# Minibinder variants against heptaprenyl diphosphate synthase component 1

The target is heptaprenyl diphosphate synthase component 1 from Geobacillus stearothermophilus.

Target sequence: MLDGASTAPSEAERCIIAMMLMQIALDTHDEVTDDGGDLRARQLVVLAGDLYSGLYYELLARSGETALIRSFAEAVRDINEQKVRLYEKKVERIESLFAAVGTIESALLVKLADRMAAPQWGQFAYSYLLMRRLLLEQEAFIRTGASVLFEQMAQIAFPRAKTLTKEQKRHLLRFCRRYIDGCREALFAAKLPVNGLLQLRVAELSGGFQAIAKKTVEEG

Starting binder sequence: NALERIAELEEEIEEVLEEIKNVEDEEELKKLQRKLAKLMKEAAEEILKYGRKNEPDGEMEKKMGLAEVHFFLYSPLELYYKEHGIDD

Predicted starting complex, target first:
């Protein structure tokens, strides 16, 4: 339930805007790399990220949402810790890898859902965003042979392999498909009243998984 | 033209963000926040419609991810207001 009942719409919108700005800032900063492009492009990405994060703090501070600011800071810390764990290859199980991805994708949303007294939407967001990420990485792996997530899975499952055999690739794909199916089952079980555009997107991702699987059978 | 519409909305969003940065009056701030919310919702709708009809590249896939996050948070809010007759 939203606090501030008579002004709830504007307060809820402010909190959503702030979360979106923080998410944009995190995504913008991830685009910065040592060799991720020319210096000018990298400088522009950093400036955009700084603008968004500065506005996030100002918006929430002016609204008196100090507890939400603290909650978002906790989420950002958790996200960055998971990113460091993945970079340092400290993840020893594929299940833990997927849990880290789920946290990275959803931690801000989970905090906001808790603030709005709607934790079931945080759980839904976790399953949806993890499923989305797994589908995108699986498609990239199938289509091009390259996927950051599948490379990390391979390092965990087949640490001595320099290149994956066909059977090893099939093993990783089956593992990924089991998790996608689990996420899909969780989304259906939630029975949350999602809006029409999100309903369509959920349906497209579910059908997109089937299309990817069909394409693999026809080509493989 | 769908990509042009998305780019126009993104430019308007950046302009409103710059205005919010410098505003001192609280009533003007509330108006700008409402405008920003409407622009972000409209941009998210156009991005998702584009992705339904096209094969988005990597940059557009990131924009689709942000648009999906946006609609996660508005879904329960919009349905609650509709059920209670609150105009938004």
């Amino acid at each position: 339930m939203l606090d501030g009942a008579s002004t709830a719409p504007s307060e809820a919108e402010r909190c959503i805007i702030a979360m979106m700005l923080m998410q944009i800032a995190l995504d913008t900063h991830d685009e910065v790399t040592d060799d991720g492009g020319d210096l000018r492009a990298r400088q522009l990405v950093v400036l955009a990220g700084d603008l968004y994060s500065g506005l996030y703090y100002e918006l929430l501070a002016r609204s008196g949402e100090t507890a939400l600011i603290r909650s978002f800071a906790e989420a950002v810390r958790d996200i960055n810790e998971q990113k460091v764990r993945l970079y340092e290859k400290k993840v020893e199980r594929i299940e833990s890898l997927f849990a880290a991805v789920g946290t990275i994708e959803s931690a801000l949303l989970v905090k906001l859902a808790d603030r709005m007294a709607a934790p079931q939407w945080g759980q839904f967001a976790y399953s949806y965003l993890l499923m989305r990420r797994l589908l995108l990485e699986q498609e990239a792996f199938i289509r091009t042979g390259a996927s950051v997530l599948f490379e990390q899975m391979a390092q965990i499952a087949f640490p001595r392999a320099k290149t994956l055999t066909k059977e090893q690739k099939r093993h990783l794909l089956r593992f990924c498909r089991r998790y996608i199916d689990g996420c899909r089952e969780a989304l259906f079980a939630a029975k949350l009243p999602v809006n029409g555009l999100l309903q369509l997107r959920v349906a497209e991702l579910s059908g997109g998984f089937q299309a990817i699987a069909k394409k693999t059978v026809e080509e493989g | 033209n769908a990509l042009e519409r998305i780019a126009e909305l993104e430019e308007e969003i950046e302009e409103v963000l710059e205005e919010i940065k410098n505003v001192e009056d609280e009533e003007e701030l509330k108006k700008l926040q409402r405008k920003l919310a409407k622009l972000m919702k409209e941009a998210a709708e156009e991005i998702l419609k584009y992705g339904r009809k096209n094969e988005p590249d990597g940059e557009m896939e990131k924009k689709m991810g942000l648009a999906e996050v946006h609609f996660f948070l508005y879904s329960p809010l919009e349905l609650y207001y509709k059920e209670h007759g609150i105009d938004d």

All structures here, and all outcomes judged from their interfaces, are computed rather than measured.

Trial 1. The Leu66Val/His70Met variant's predicted engagement with the target probably fades. In the starting binder's third helix, Leu66 rests against target Gln23 and Ile24, and His70 against target Met20. Valine shortens the reach and suits a helix less well, while methionine removes a polar ring. The variant has no reliable pose, and neither mutation can be blamed alone.

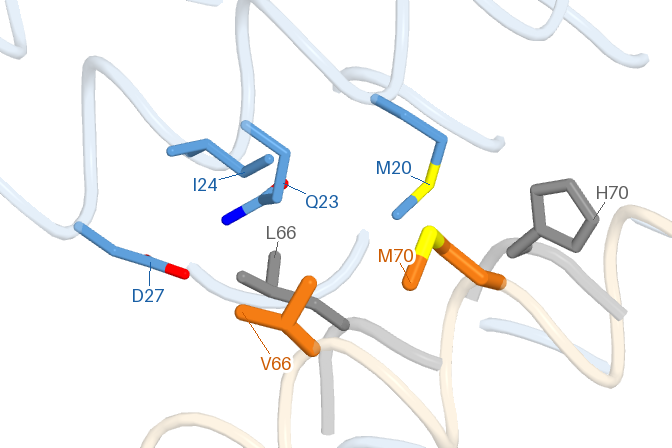
Leu66Val/His70Met beside target Met20, Gln23, Ile24 and Asp27, with old side chains gray, new ones orange and target residues blue. Dashes in these pictures mark polar contacts in a single prediction; a bond that most other predictions lack is treated as absent in the text.

Trial 2. Leu17Trp/Glu45Trp seems to hurt predicted binding, though with some doubt. Binder Leu17, in the first helix, nestles among target Leu21, Tyr52 and Leu55, and binder Glu45, in the second, lies against target Leu197. The tryptophans may be too bulky, but their placement is too uncertain to tell.

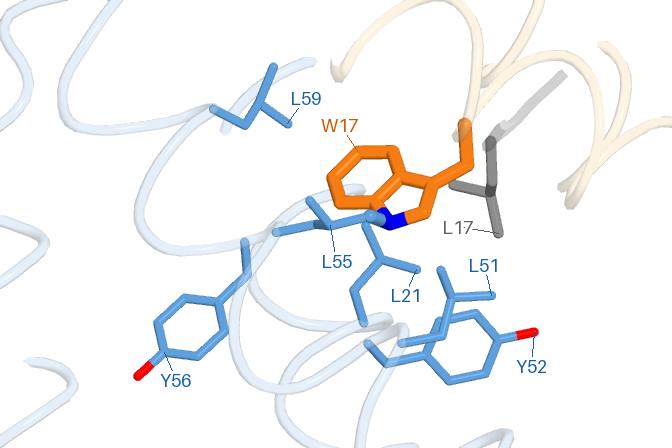
Leu17Trp with target Leu21, Tyr52, Leu55 and their neighbors.

Trial 3. His70Gln is predicted to make the binder far less sticky than the starting design. Glutamine keeps histidine's polarity but lacks the flat ring that meets target Met20. That ring may matter for packing, although no dependable pose confirms this.

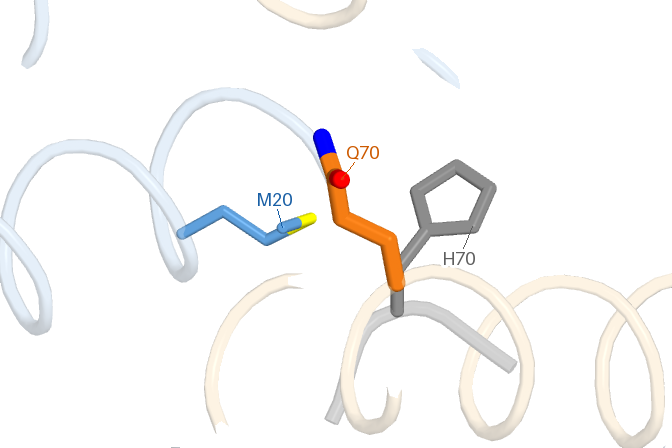
His70Gln beside target Met20.

Trial 4. With Leu66Met, modelled engagement weakens. The complex is poorly defined, so the fate of the contacts with target Gln23 and Ile24 is unknown. Both side chains are hydrophobic, which suggests that leucine's shape fits better than a longer, more flexible chain.

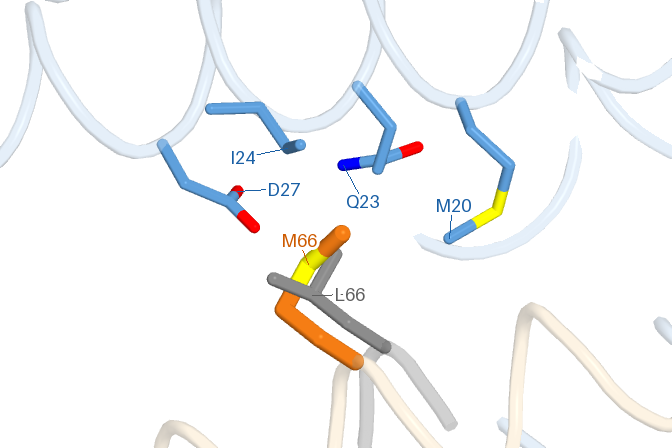
Leu66Met with target Met20, Gln23, Ile24 and Asp27.

Trial 5. Tyr74His appears to hurt computed binding. Binder Tyr74, in the third helix, leans on target Glu13 and Ile16. A smaller, more polar ring may cover this patch less well, but the variant cannot be placed with confidence.

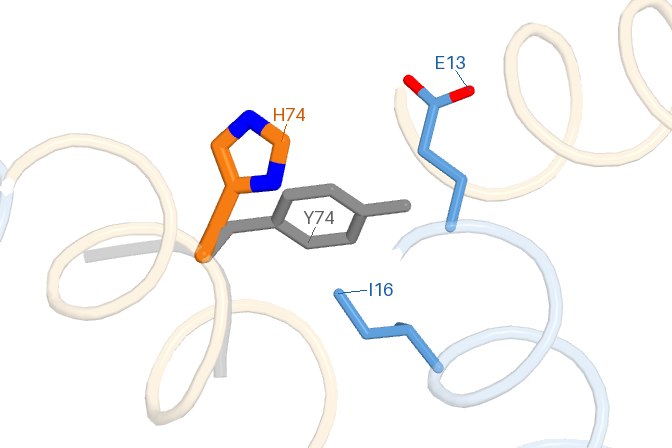
Tyr74His beside target Glu13 and Ile16.

Trial 6. Glu78Tyr leaves the binder less sticky in the prediction. Binder Glu78, late in the third helix, only grazes target Asn195, and the tyrosine variant has no trustworthy pose. So slight a contact does not explain the loss.

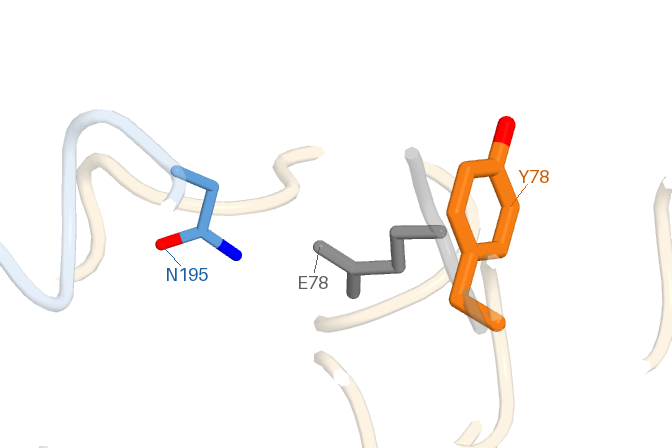
Glu78Tyr beside target Asn195.

Trial 7. The Tyr74Trp variant's computed engagement probably declines. Whether the larger ring still meets target Glu13 and Ile16 is unresolved. Taken with the histidine variant, this suggests that tyrosine's size and shape suit the starting design better than either alternative.

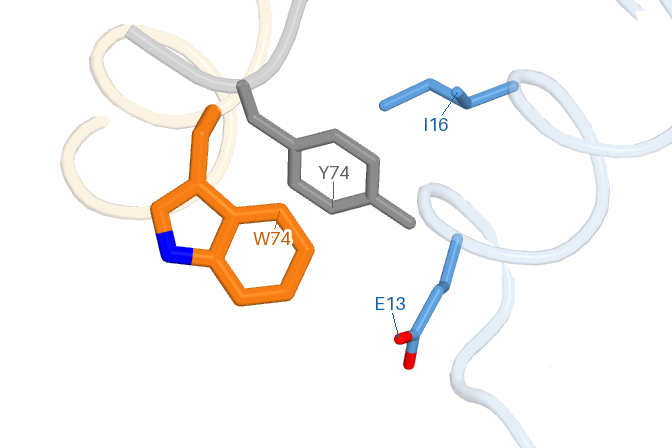
Tyr74Trp beside target Glu13 and Ile16.

Trial 8. Glu45Ile seems to hurt predicted binding badly, and the starting design remains the best design so far. Isoleucine looks a natural partner for target Leu197, which the glutamate touches, yet no convincing complex forms. The contacts do not account for so large a drop.

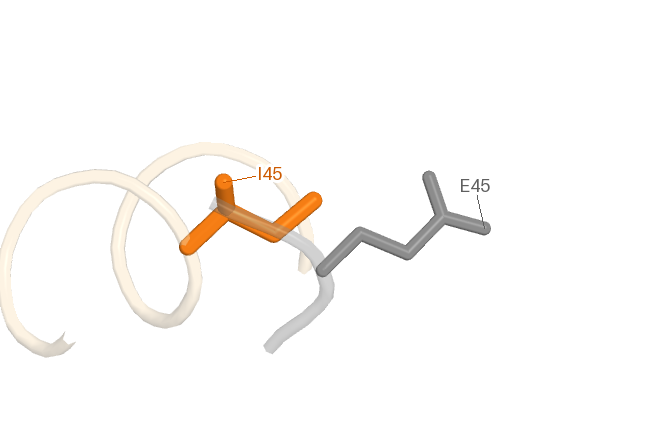
Glu45Ile, with the old binder laid onto the new pose and no target residue drawn.

Trial 9. Phe72Ile is predicted to make the binder far stickier and is carried forward. In the third helix, the phenylalanine sits against target Phe124, Ala125 and Leu198. Isoleucine keeps these partners and adds target Tyr128, so a compact, branched side chain may settle better into this hydrophobic patch. Elsewhere, binder Glu26 gains a salt bridge to target Arg14, while binder Met40 leaves target Ile17.

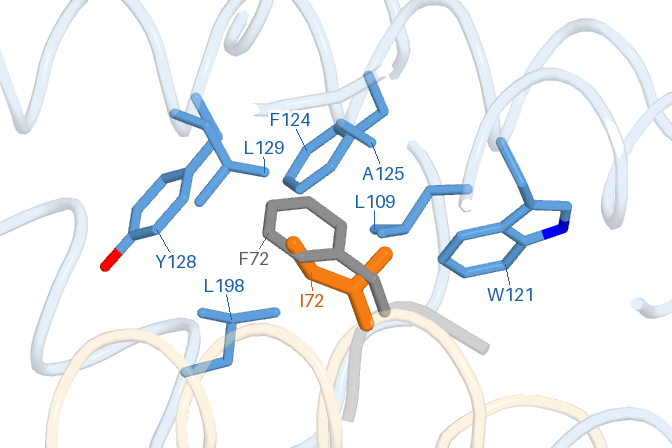
Phe72Ile among target Phe124, Ala125, Tyr128, Leu198 and their neighbors.

Trial 10. With Gly65Arg, modelled engagement strengthens, and the mutation joins the best design so far. The glycine, in the third helix, hardly reaches target Arg132. Arginine lies along target Leu129 and Arg132, forms a salt bridge with target Glu105 and hydrogen-bonds to that residue's backbone. The gain plausibly comes from filling space and pairing charges, perhaps helped by arginine's greater preference for helices.

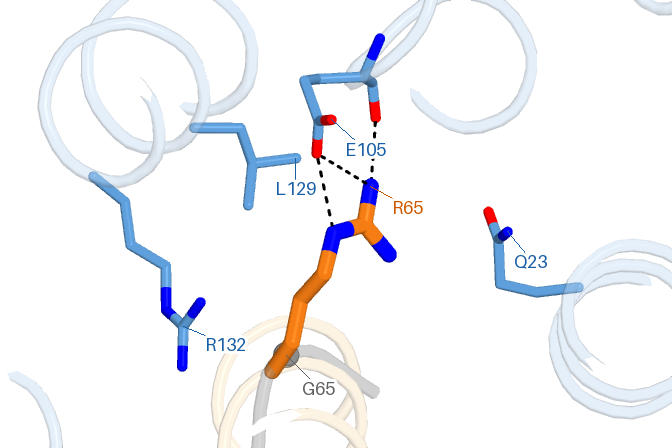
Gly65Arg with target Gln23, Glu105, Leu129 and Arg132.

Trial 11. Val69Ala appears to hurt predicted binding, so this variant is set aside. Binder Val69 touches target Met20, Leu109 and Leu129, whereas alanine meets only target Gln23. Binder Arg65 also loses its hydrogen bond to the backbone of target Glu105. Reduced hydrophobic packing may be the cost, at least with the neighboring binder residues as they stand.

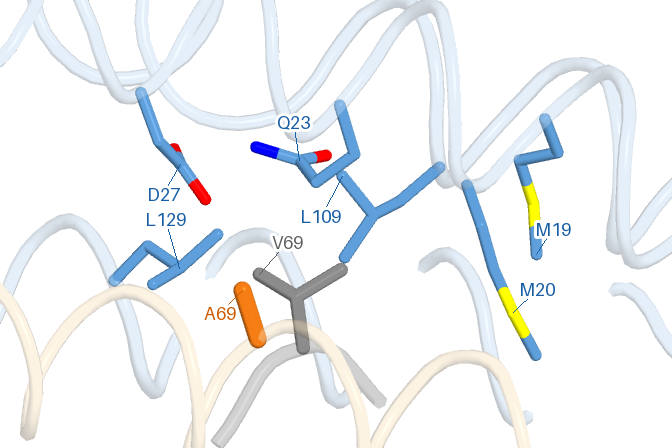
Val69Ala among target Met20, Gln23, Leu109, Leu129 and their neighbors.

Trial 12. Val69Ala/Phe71Leu renders the binder slightly stickier in the prediction, and both mutations are kept. Binder Ala69 now touches target Leu109, and Leu71 keeps the phenylalanine's contacts with target Asn195 and Leu198 while giving up Leu197. Binder Leu48 picks up target Leu197 and binder Glu45 hydrogen-bonds to target Asn195, but binder Tyr74 leaves target Glu13 and Ile16. Since Val69Ala alone does worse, Phe71Leu more than offsets it, perhaps by letting the helix seat differently. Its effect alongside Val69 is untested.

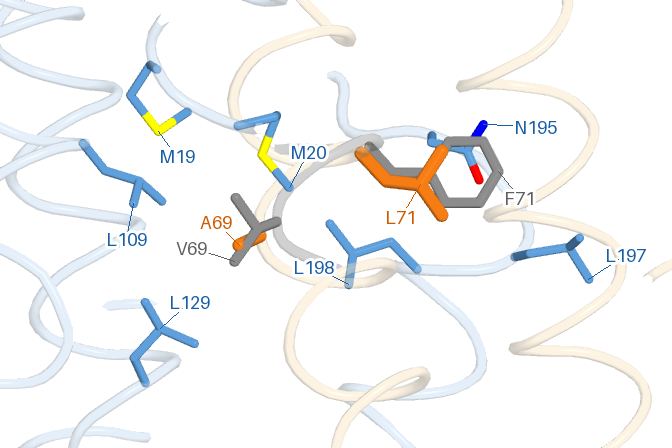
Val69Ala/Phe71Leu with target Met20, Leu109, Asn195, Leu197, Leu198 and their neighbors.

Trial 13. The Gln33Lys/Glu68Met variant's predicted engagement falls sharply, leaving no reliable pose. In the best design so far, binder Gln33 hydrogen-bonds to target Arg14 and Tyr56. Binder Glu68 hydrogen-bonds to target Tyr128 and forms salt bridges with target Arg132 and Arg201. Lysine would bring positive charge near an arginine, and methionine cannot make salt bridges, so either could be responsible.

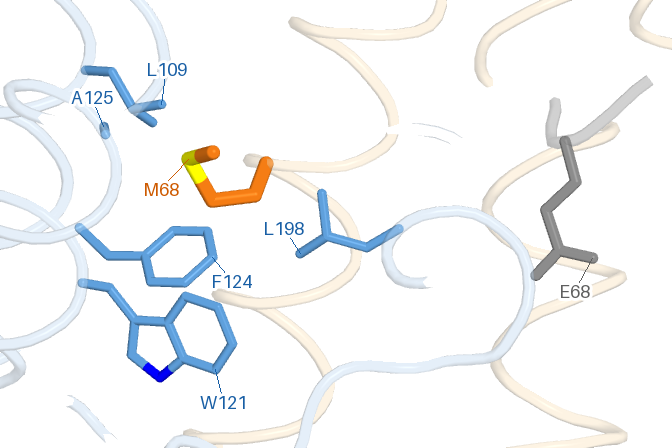
Glu68Met with target Leu109, Trp121, Phe124, Ala125 and Leu198, the old binder laid onto the new pose.

Trial 14. Leu36Val/Leu73Pro seems to damage computed binding severely. Binder Leu36 contacts target Ile17, and binder Leu73 fits among target Met19, Leu109 and Leu112. Proline would shrink that hydrophobic contact and could kink the third helix, but the new arrangement is uncertain and the valine may contribute.

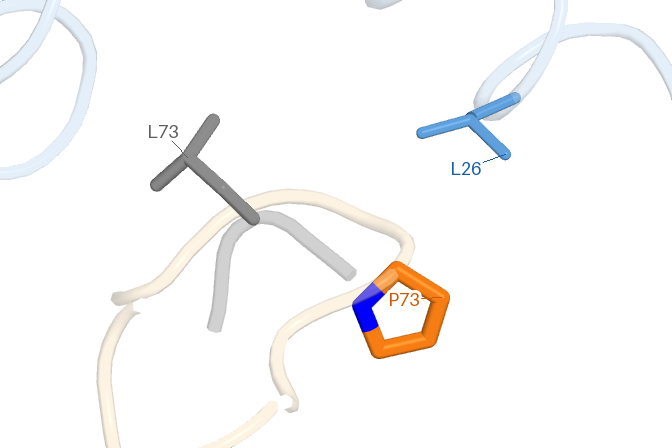
Leu73Pro with target Leu26, the old binder laid onto the new pose.

Trial 15. Lys49Glu/Leu73Pro is predicted to leave the binder far less sticky. Besides introducing proline, it reverses the charge of binder Lys49, which rests on target Leu197. Again no dependable complex emerges. The shared proline is the likeliest cause in both trials, though it is never tested alone.

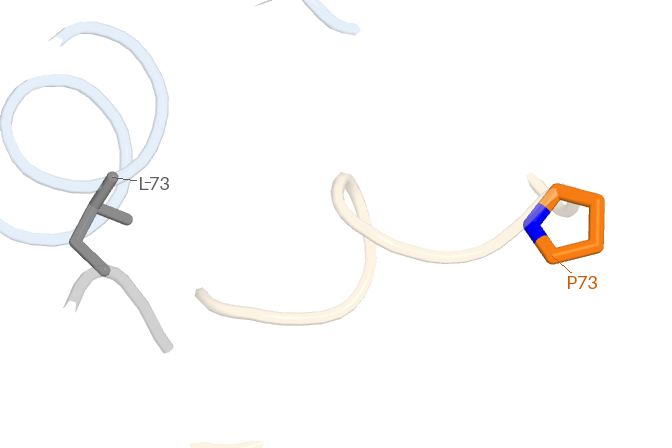
Leu73Pro, with the old binder laid onto the new pose and no target residue drawn.

Trial 16. With Arg52Tyr/Tyr80Val, modelled engagement weakens. Binder Arg52 touches target Leu200 and forms a salt bridge with target Glu204, whereas tyrosine lies against target Leu197 and Arg201. Binder Tyr80 covers target Leu2, Asp3 and Pro9, of which valine keeps only Pro9. The lost charge pair, the smaller covered surface or both may explain the decline.

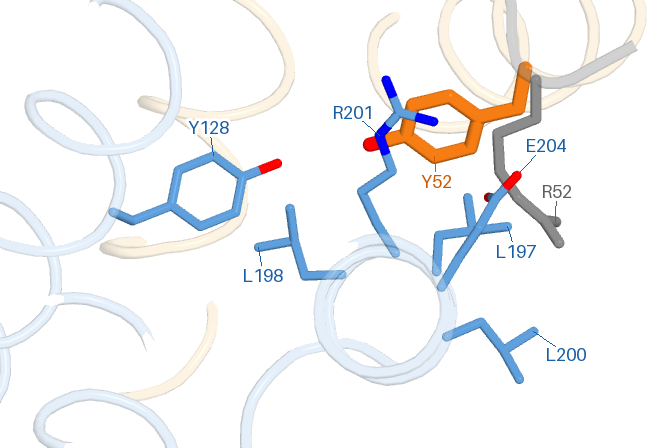
Arg52Tyr with target Leu197, Leu200, Arg201, Glu204 and their neighbors.

Trial 17. Leu36Phe seems not to matter for predicted binding and is not kept. Either side chain reaches target Ile17 from the second helix, suggesting room for a larger hydrophobic group. Changes elsewhere may cancel: binder Glu26 gains a salt bridge to target Arg62 as binder Arg34 loses its bridge to target Glu13.

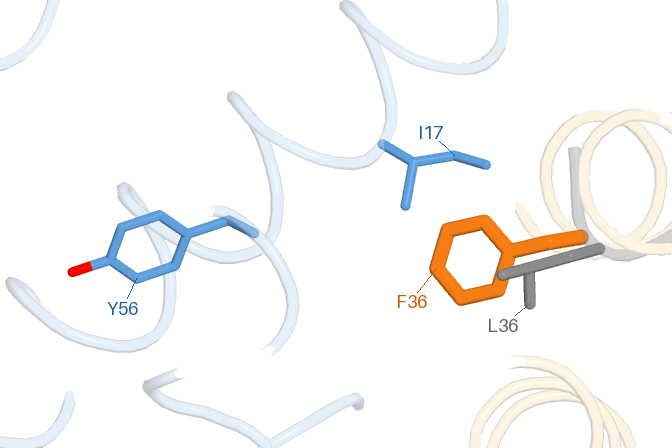
Leu36Phe beside target Ile17 and Tyr56.

Trial 18. Glu61Gln leaves the binder about as sticky in the prediction and is not adopted. The glutamate, early in the third helix, forms a salt bridge with target Arg132 and touches target Leu136. Glutamine hydrogen-bonds to that same arginine instead, so a neutral polar partner appears sufficient.

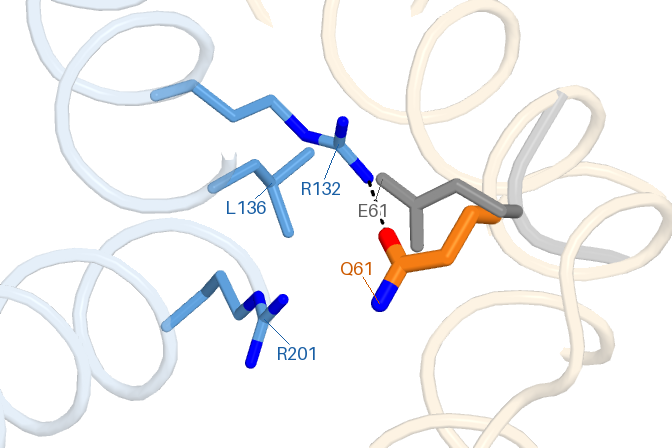
Glu61Gln with target Arg132, Leu136 and Arg201.

The best design overall is Gly65Arg/Val69Ala/Phe71Leu/Phe72Ile, from trial 12. Its interface is confidently modelled, and its predicted binding is far better than that of the starting design.

Final binder sequence: NALERIAELEEEIEEVLEEIKNVEDEEELKKLQRKLAKLMKEAAEEILKYGRKNEPDGEMEKKMRLAEAHLILYSPLELYYKEHGIDD

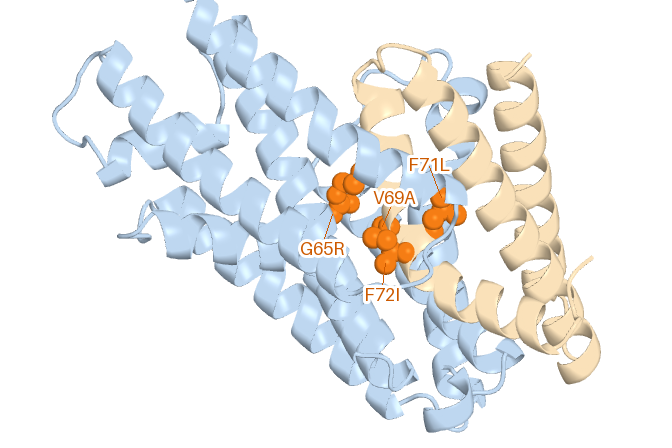
The whole final complex, with the target pale blue, the binder pale orange and side chains that differ from the start as orange spheres.

The predictions favor a binder whose third helix carries the interface with well-fitted hydrophobic side chains. Isoleucine at binder position 72, against target Phe124, Ala125, Tyr128 and Leu198, gives the largest gain. Leucine suits position 66 beside target Ile24 and position 73 among target Met19, Leu109 and Leu112, while histidine suits position 70 against target Met20. Alanine at binder position 69 is favored only together with leucine at 71.

Around this core, the predictions favor complementary charges, most clearly binder Arg65 facing target Glu105 and Asp27. Paired mutations give less direct support for binder Glu68 by target Arg132 and Arg201, binder Arg52 by target Glu204, and the neutral binder residues Gln33 and Tyr80. Binder position 36 tolerates phenylalanine, and position 61 glutamine. The mutations to avoid are proline within the third helix, His70Gln and Glu45Ile, followed by Leu66Met, Tyr74His, Glu78Tyr and probably the tryptophan substitutions tried here.